# Editing a nanobody against a Peribacillus amidase domain

The target was an amidase domain-containing protein from Peribacillus, and the sequence used may represent a single domain of it. The site combined a partly hydrophobic helical surface with neighbouring strands and loops bearing polar, charged and aromatic side chains.

Target sequence: SRNSFQYQSQNNDCTNFVSQILFAGGKSKKKPSPVPASTSNTKYWYSYMNNDGKVPTFKKSTSWINVSDFYAFWSKTQSTKASTSKKTLISYAKVGDVIQFKKDSATRYSHSMFVYEKSDGTLYLSGHTSNYLKKNFKNIDKKWVKYRVIKF

Starting nanobody (VHH) sequence: QVQLVESGGGSVQAGGSLRLSCAASGVTGKIIDMGWFRQAPGKQREFVAAIEWFDDGTYYADSVKGRFTITRDNAKNTMYLQMDSLKPEDTAVYYCNAFIYRRSGGLYDYWGQGTQVTVSS

This is the structural model for those sequences.
């Protein structure tokens, strides 16, 4: 079974990617002292690579890699809006924002993407280089039925 | 200016191995990840493999899993693709890609010129 410390790569890849972009764009980490290998406390947001000349190890808060915990951390300081209307969220979102996605059958949001372009009446989204094809928000997979934007 | 320079392409018989390299230069921001794409004649460019630059993720297309290994050397701003058990269907031009957040702001894709890999039956 899954818990906050054991994630399948396909479930966590998208939020980890988004967190890396936000950090590269200047957002500050928040970490406890001393830094544990992980924590599910959503007042923290961090990722660290420790390369002591051996195989690299990583310390990550669940808010860095998990869709729900990312939202719990960032919604405390960032404006957000949730809707089933793509039109509403295309109007609301700007380049640099994050969109999270929820499936029809789900109780939780389970996917995160970065808004890297706003043009032609739509948003173009990125979740990873392996998804190099630009994802047009208007044409997102029909399994996603509710969305939320986190502003940055 | 950001430049991506591929090397290591060539011809090999089926079952053989090749190692591709891609060196990034002129980067003034942060590399988010780097990856390899390939394009065979008459086909669309397709994803092969990717590696996160400051994290532990590696990703592979299903068609290459278990045969190809992507690695990186951050000190040299270089990534590598070890291609083992090559098949004729691996024949393509292989392109290096980097996803970079510029110091001036914004997230951009960069591409190399490509290197030819030819696998003879």
């Amino acid at each position: 079974s899954r818990n906050s410390f054991q994630y399948q790569s396909q479930n966590n890849d998208c939020t980890n990617f988004v967190s890396q972009i936000l950090f590269a764009g200047g957002k500050s980490k928040k970490k406890p002292s001393p830094v544990p290998a992980s924590t599910s406390n959503t007042k923290y947001w961090y990722s660290y690579m420790n390369n002591d000349g051996k195989v690299p190890t990583f310390k990550k808060s669940t808010s860095w890699i998990n869709v729900s915990d990312f939202y719990a951390f960032w919604s405390k300081t960032q404006s957000t809006k949730a809707s089933t209307s793509k039109k509403t969220l295309i109007s609301y979102a700007k380049v640099g924002d994050v969109i999270q996605f929820k499936k029809d059958s789900a109780t939780r949001y389970s996917h995160s993407m970065f808004v890297y372009e706003k043009s032609d009446g739509t948003l173009y989204l990125s979740g990873h280089t392996s998804n190099y094809l630009k994802k047009n928000f208007k044409n997102i997979d029909k399994k996603w039925v509710k969305y939320r934007v986190i502003k940055f | 200016q950001v430049q991506l320079v591929e090397s290591g392409g060539g011809s090999v018989q089926a079952g053989g191995s090749l190692r591709l390299s891609c060196a990034a230069s002129g980067v003034t921001g942060k590399i988010i990840d780097m990856g390899w794409f390939r394009q065979a004649p008459g086909k669309q460019r397709e994803f092969v493999a990717a590696i996160e630059w400051f994290d532990d993720g590696t990703y592979y297309a299903d068609s290459v899993k278990g045969r190809f290994t992507i690695t990186r050397d951050n000190a040299k701003n270089t990534m590598y693709l070890q291609m083992d058990s090559l098949k004729p269907e691996d024949t393509a031009v292989y392109y290096c890609n980097a996803f970079i957040y510029r110091r001036s702001g914004g997230l951009y894709d960069y591409w190399g010129q490509g290197t030819q890999v030819t696998v003879s039956s």

Residues were numbered sequentially along each chain, without an antibody numbering scheme. All structures and binding outcomes were computed, and only experiments could confirm them.

In the starting model, binder Lys30 and Ile32 of CDR1, together with Phe99, Tyr101 and Leu107 of CDR3, covered the target's helical patch of Phe17, Ile21, Ala24 and Gly25. CDR2 was more polar: binder Glu52 hydrogen-bonded to target Asn16 and Gln20, while binder Asp55 and Asp56 formed salt bridges with target Lys60. Binder Asp33, Ala50 and Tyr59, with framework residues Phe37 and Trp111, met the target loop that carries His128, Thr129 and Tyr132.

Each variant was made from, and compared with, the best design so far, called the parent.

## 1. p.Phe54Met/p.Leu107Thr

The edits p.Phe54Met/p.Leu107Thr, in CDR2 and CDR3, greatly reduced predicted binding. In the parent, binder Leu107 lay against target Ile21 and Phe114, whereas binder Phe54 only grazed target Phe58. The variant could not be placed reliably on the target, so its contacts were unknown. A shorter, polar threonine probably covered the hydrophobic surface less well than leucine, although the edits were not tested separately. The starting design remained the parent.

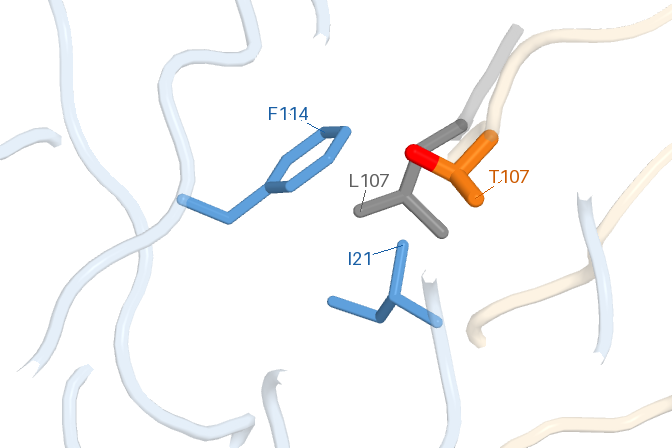
The p.Leu107Thr edit laid onto the parent's pose beside target Ile21 and Phe114, with the old side chain gray, the new one orange and target residues blue. In every panel, a dashed line is a polar contact in that particular model; the description keeps to bonds found in a majority of the models.

## 2. p.Phe99Leu

Predicted affinity rose with p.Phe99Leu in CDR3. The binder's phenylalanine had rested against target Phe17, and leucine kept that contact while also reaching target Thr129. An aromatic ring was therefore not required here, and the smaller, branched side chain may have fitted more easily between helix and loop. This variant became the parent.

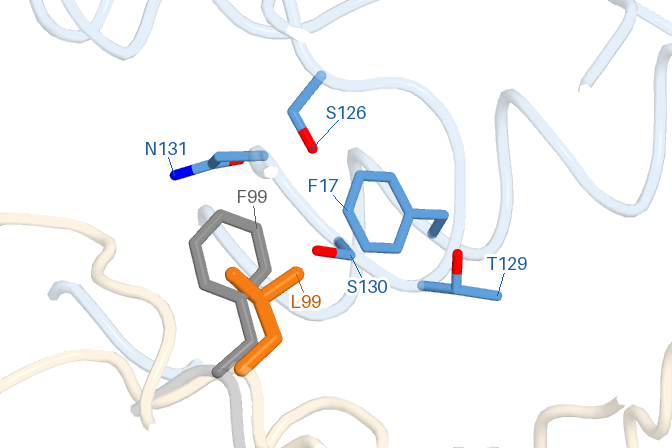
The p.Phe99Leu edit with target Phe17, Ser126, Thr129, Ser130 and Asn131.

## 3. p.Glu52Tyr/p.Asp56Pro

The CDR2 variant p.Glu52Tyr/p.Asp56Pro was a better predicted binder. Binder Glu52 had hydrogen-bonded to target Asn16. Tyrosine instead bonded to target Asp13 and the backbone of Phe17, and lay against Phe17 and Gln20. Binder Pro56 gave up the aspartate's salt bridge to target Lys60, but stayed against target Phe58 and added Tyr7. The pose shifted, and binder Asp33 lost its hydrogen bond to the target Thr129 backbone.

The added ring contacts plausibly outweighed the lost polar interactions, though neither edit could be credited alone. Both were carried forward.

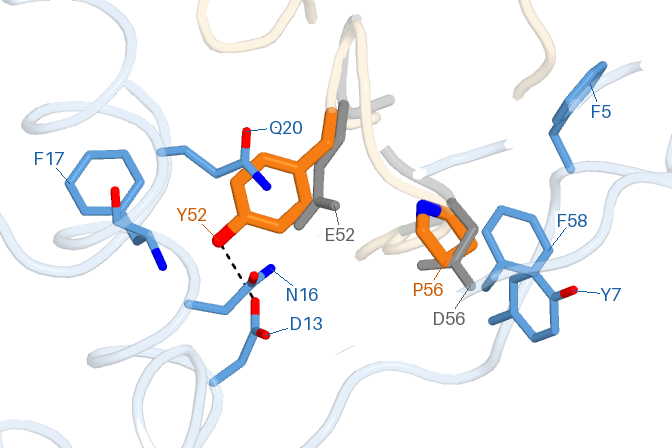
The p.Glu52Tyr/p.Asp56Pro edits among target Tyr7, Asp13, Asn16, Phe17, Gln20 and Phe58.

## 4. p.Asp33Ser/p.Asp55Gly

Predicted binding was reduced by p.Asp33Ser/p.Asp55Gly. In CDR1, binder Ser33 retained contact with target Thr129 and added a hydrogen bond to its backbone. In CDR2, binder Asp55 had hydrogen-bonded to target Asn16 and Gln20 and paired with the positive charge of Lys60, but glycine merely brushed target Gln20 and Phe58. Removal of that carboxylate seemed the likelier cause, perhaps compounded by the flexibility that glycine gives a loop. Neither edit was kept.

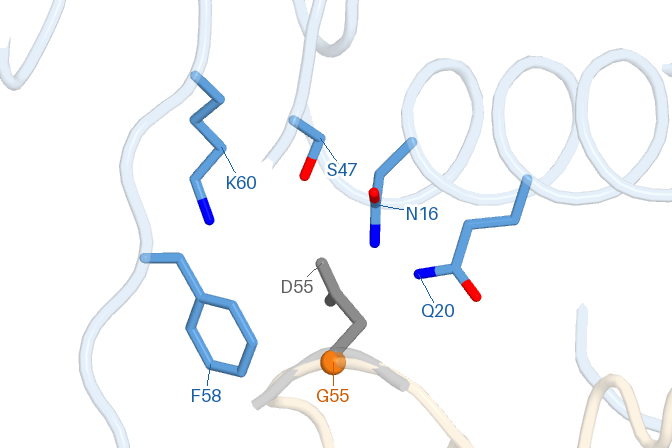
The p.Asp55Gly edit with target Asn16, Gln20, Ser47, Phe58 and Lys60.

## 5. p.Asp55Ala/p.Tyr59Gly

The CDR2 pair p.Asp55Ala/p.Tyr59Gly was predicted to be damaging. Binder Ala55 could not reproduce the aspartate's hydrogen bonds or salt bridge and made only glancing contact with target Gln20 and Met49. Binder Tyr59 had hydrogen-bonded to target Asp13 and leaned on Asp13 and Thr129, whereas glycine scarcely reached target Tyr7.

As the nanobody moved, its Tyr52 gained contact with target His128, but its Asp33 and Ala50 left target Thr129, and its Asp109 lost a hydrogen bond to the target Asn131 backbone. Each edit removed an interacting side chain, so either could have contributed. The parent was retained.

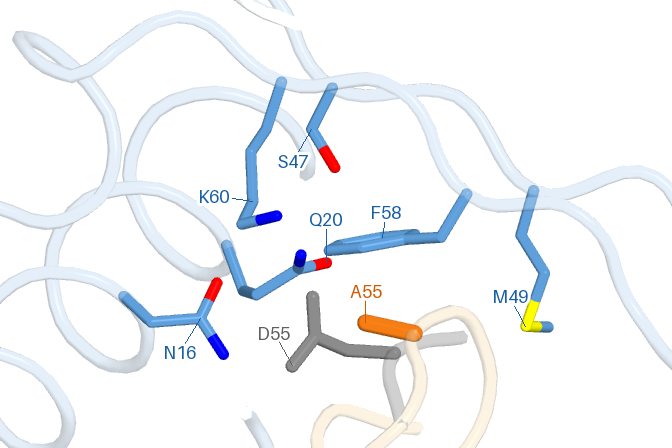
The p.Asp55Ala edit near target Asn16, Gln20, Met49, Phe58 and Lys60.

## 6. p.Pro56Glu

With p.Pro56Glu alone, predicted affinity fell. The binder's proline had sat against target Tyr7 and Phe58, while glutamate contacted target Met49 in an altered pose. Binder Tyr52 gained contact with target Asn16, and binder Phe54 with target Phe23 and Ser47. However, binder Ala50 left target Thr129, and hydrogen bonds disappeared from binder Asp55 to target Asn16 and from binder Asp109 to the target Asn131 backbone. A compact, rigid proline may have suited the aromatic surface and held CDR2 in shape better than a flexible acid. Pro56 stayed.

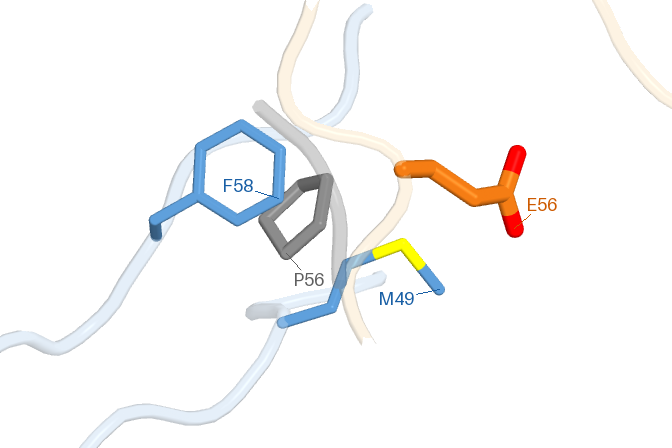
The p.Pro56Glu edit beside target Met49 and Phe58, with the parent laid onto the variant's pose.

## 7. p.Ile32Tyr/p.Tyr101Arg

The variant p.Ile32Tyr/p.Tyr101Arg was a far poorer predicted binder. Both positions had faced the helical patch, binder Ile32 against target Phe17 and Ile21, and binder Tyr101 across target Ile21, Ala24 and Gly25. No dependable arrangement emerged for the new complex. Extra bulk in CDR1 or a charge in CDR3 might have disturbed this nonpolar fit, but there were no contacts to check that idea against. Both edits were dropped.

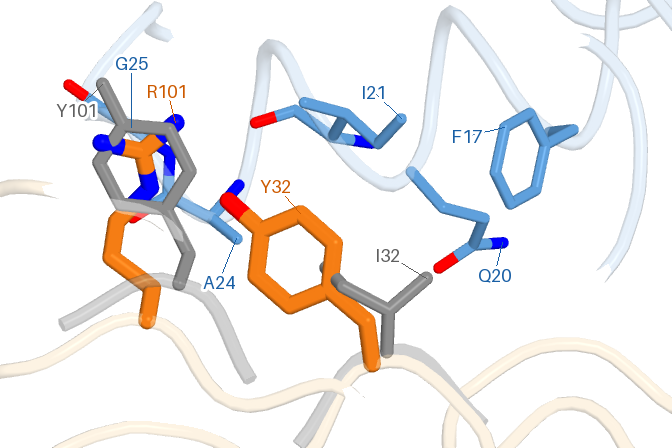
The p.Ile32Tyr/p.Tyr101Arg edits laid onto the parent's pose, with target Phe17, Gln20, Ile21, Ala24 and Gly25.

## 8. p.Phe54Tyr/p.Tyr59Glu

Combining p.Phe54Tyr/p.Tyr59Glu reduced predicted binding. Binder position 54 remained peripheral, with either ring only skimming target Gln20. Binder Glu59 lost the tyrosine's hydrogen bond to target Asp13 and made only faint contact with His128 and Thr129. The pose changed, separating binder Asp33 from target Thr129. Losing the ring at position 59 and placing an acid near target Asp13 offered a reasonable explanation, although that edit was not isolated. The parent stood.

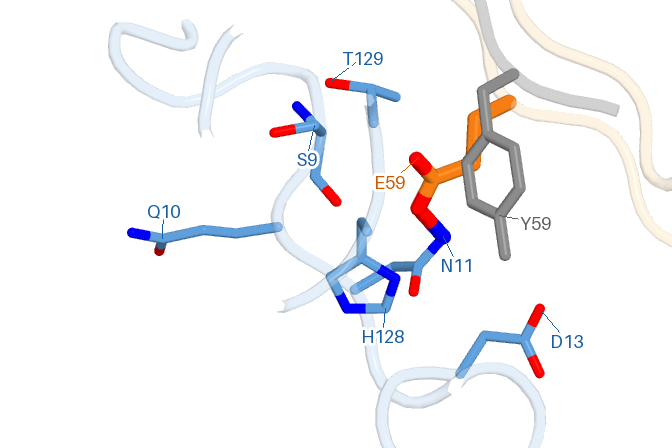
The p.Tyr59Glu edit with target Ser9, Gln10, Asn11, Asp13, His128 and Thr129.

## 9. p.Tyr52Phe/p.Asp109Asn

Predicted affinity fell sharply with p.Tyr52Phe/p.Asp109Asn. Lacking the hydroxyl, binder Phe52 contacted target Phe17 and His128 without the former hydrogen bonds to Asp13 and the Phe17 backbone. In CDR3, binder Asp109 had bonded to target Ser130 and the Asn131 backbone. Asparagine instead bonded to target Tyr116 through both backbone and side chain, and touched Leu133. In the shifted pose, binder Asp33 and Ala50 lost target Thr129.

These chemically modest edits thus rearranged the interface, and their separate costs could not be resolved. Neither was carried forward.

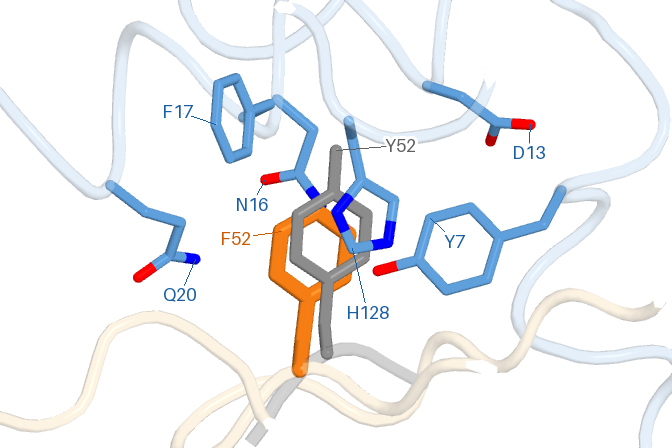
The p.Tyr52Phe edit among target Tyr7, Asp13, Asn16, Phe17, Gln20 and His128.

## 10. p.Ile32Phe

On its own, p.Ile32Phe was predicted to be severely damaging. Binder Ile32 had nestled against target Phe17 and Ile21, and the phenylalanine variant had no trustworthy placement. Because phenylalanine is also hydrophobic, size or shape was the probable difficulty. Together with the tyrosine in variant 7, this suggested little room for an aromatic ring here. Ile32 was retained.

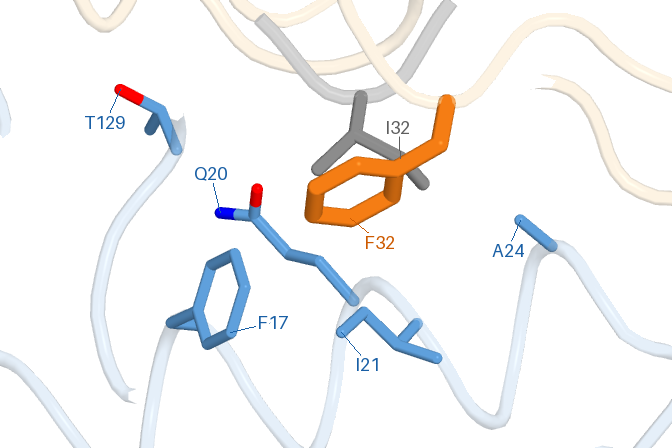
The p.Ile32Phe edit with target Phe17, Gln20, Ile21, Ala24 and Thr129.

## 11. p.Asp33Glu/p.Asp109Lys

Predicted binding improved with p.Asp33Glu/p.Asp109Lys. Binder Asp33 had touched target Thr129, whereas the longer glutamate lay against target His128 and hydrogen-bonded to it. Binder Lys109 left the aspartate's partners, target Ser130 and Asn131, to lie along target Tyr116 and Tyr132. It hydrogen-bonded to target Ser126 and the Tyr132 backbone, while its own backbone bonded to Tyr116.

The nanobody settled differently, adding contacts from its Ile32 to target Ala24 and its Tyr52 to target His128, plus a hydrogen bond from its Asn97 to target Tyr132. Binder Ala50, Asp55 and Tyr101 lost their respective interactions with target Thr129, Asn16 and Ile21.

Greater reach may have helped at both positions, and lysine's hydrocarbon stem and terminal amine appeared well matched to aromatic rings beside hydrogen-bond acceptors. The gain belonged to the pair, and this variant became the parent.

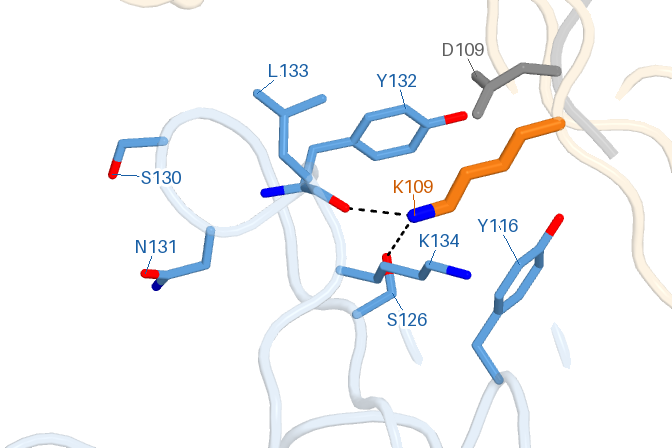
The p.Asp109Lys edit with target Tyr116, Ser126 and Ser130 through Lys134.

## 12. p.Tyr101Leu

The single edit p.Tyr101Leu gave a much poorer predicted binder. Binder Tyr101 had covered target Ala24 and Gly25, but leucine reached only Ala24. The pose moved, and binder Ile32, Phe37 and Phe47 lost contact with target Ala24, Leu133 and Thr129, respectively. Alanine and glycine leave a fairly flat helical surface, which a broad ring probably covered better than a branched side chain. The edit was discarded.

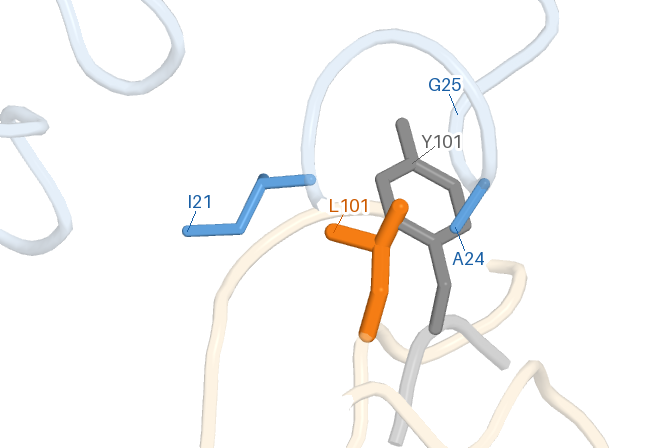
The p.Tyr101Leu edit beside target Ile21, Ala24 and Gly25.

## 13. p.Tyr59Asn

Predicted binding was greatly reduced by p.Tyr59Asn. Binder Tyr59 had spanned target Asp13, His128 and Thr129, while asparagine engaged only His128, albeit with a hydrogen bond. Elsewhere, binder Phe37 exchanged target Leu133 for Asn131, and binder Ile32 and Tyr101 gained target Gln20 and Ile21, respectively. Binder Asn97 lost its bond to target Tyr132, and binder Leu99 left target Ile21. The new hydrogen bond apparently could not replace the ring's wider coverage, consistent with variants 5 and 8. Tyr59 was kept.

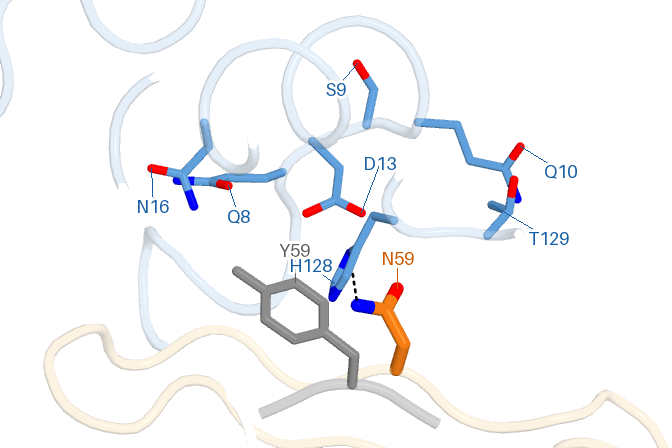
The p.Tyr59Asn edit with target residues including Asp13, Asn16, His128 and Thr129.

## 14. p.Tyr101Arg/p.Tyr108Phe

The CDR3 edits p.Tyr101Arg/p.Tyr108Phe were predicted to be highly damaging. Binder Arg101 gave up the tyrosine's contact with target Ala24, but touched target Ile21, Gly25 and Phe114 and hydrogen-bonded to the Ile21 backbone. Binder Tyr108 had only grazed target Tyr116, and phenylalanine found no consistent partner. In the altered pose, binder Ile32, Phe37 and Tyr59 lost target Ala24, Leu133 and Thr129, respectively.

Local contacts alone did not explain so large a decline. As in variant 12, replacing Tyr101 may have unsettled the wider interface. The parent was unchanged.

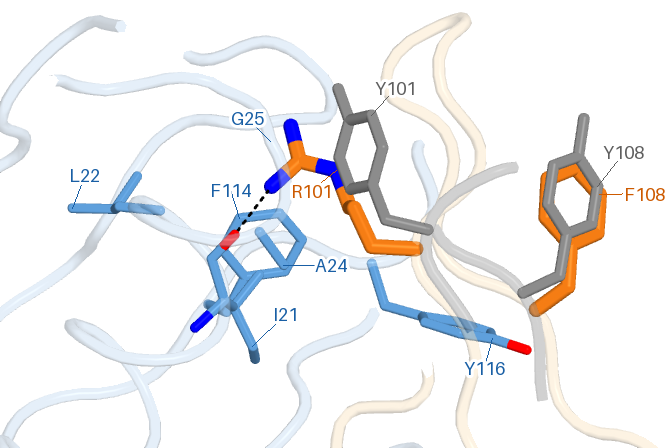
The p.Tyr101Arg/p.Tyr108Phe edits with target Ile21, Ala24, Gly25, Phe114 and Tyr116.

## 15. p.Tyr52Leu/p.Pro56Asp

With p.Tyr52Leu/p.Pro56Asp, predicted affinity fell steeply. In this parent, binder Tyr52 hydrogen-bonded to target Asn16 and His128 and rested against Gln20 and His128, whereas leucine hardly reached Asn16 and Phe17. Binder Asp56 kept the proline's contact with target Phe58 but not Met49. As the pose shifted, binder Ile32 traded target Ala24 for Phe17, and binder Tyr101 regained target Ile21. Binder Glu33 and Phe37 lost their packing against target His128 and Leu133, respectively. Both edits plausibly loosened the fit of CDR2, and neither was kept.

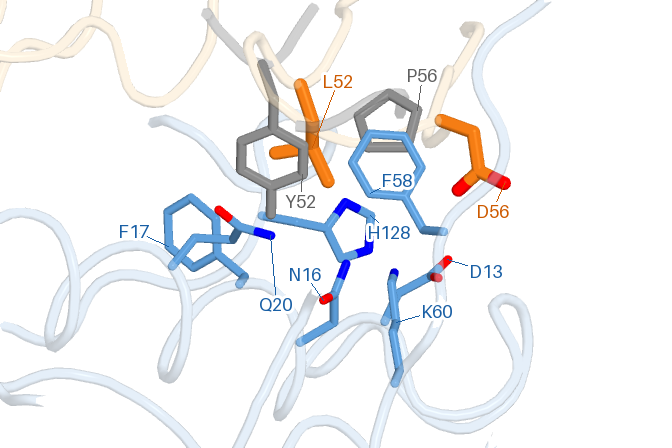
The p.Tyr52Leu/p.Pro56Asp edits among target Asn16, Phe17, Gln20, Phe58, Lys60 and His128.

## The final design and what the target favored

The best design was variant 11, carrying p.Asp33Glu/p.Glu52Tyr/p.Asp56Pro/p.Phe99Leu/p.Asp109Lys. It was a far better predicted binder than the starting nanobody, and its interface was modelled with confidence.

Final sequence: QVQLVESGGGSVQAGGSLRLSCAASGVTGKIIEMGWFRQAPGKQREFVAAIYWFDPGTYYADSVKGRFTITRDNAKNTMYLQMDSLKPEDTAVYYCNALIYRRSGGLYKYWGQGTQVTVSS

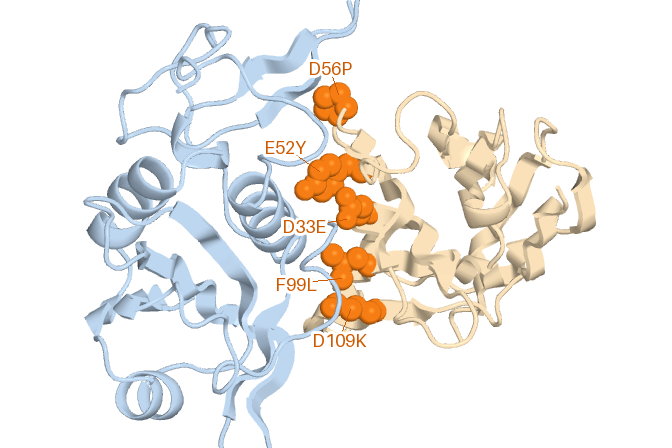
The whole final complex, with the target pale blue, the binder pale orange and side chains that differ from the start as orange spheres.

Over the target's helical patch, the predictions favored branched aliphatic side chains at binder positions 32 and 99 and a broad tyrosine ring at 101. Binder Leu107 extended that hydrophobic cover to target Phe114 and Tyr116, although it was only edited as part of a pair.

In CDR2, they favored tyrosines at 52 and 59 around target His128, an aspartate at 55 for target Gln20 and Lys60, and a proline at 56 against target Met49 and Phe58. Along the target loop from His128 to Leu133, they favored the long, charged binder residues Glu33 and Lys109 in combination, alongside the unedited Phe37, Phe47, Asn97 and Trp111.

Single edits to the binder argued against phenylalanine at 32, glutamate at 56, asparagine at 59 and leucine at 101. Paired edits also cautioned against replacing Tyr52, trimming Asp55, or placing arginine at 101 or threonine at 107. Overall, the predictions favored side chains whose shape maintained contact across helix, strands and loop together, and a new local hydrogen bond was often not enough when that wider fit was lost.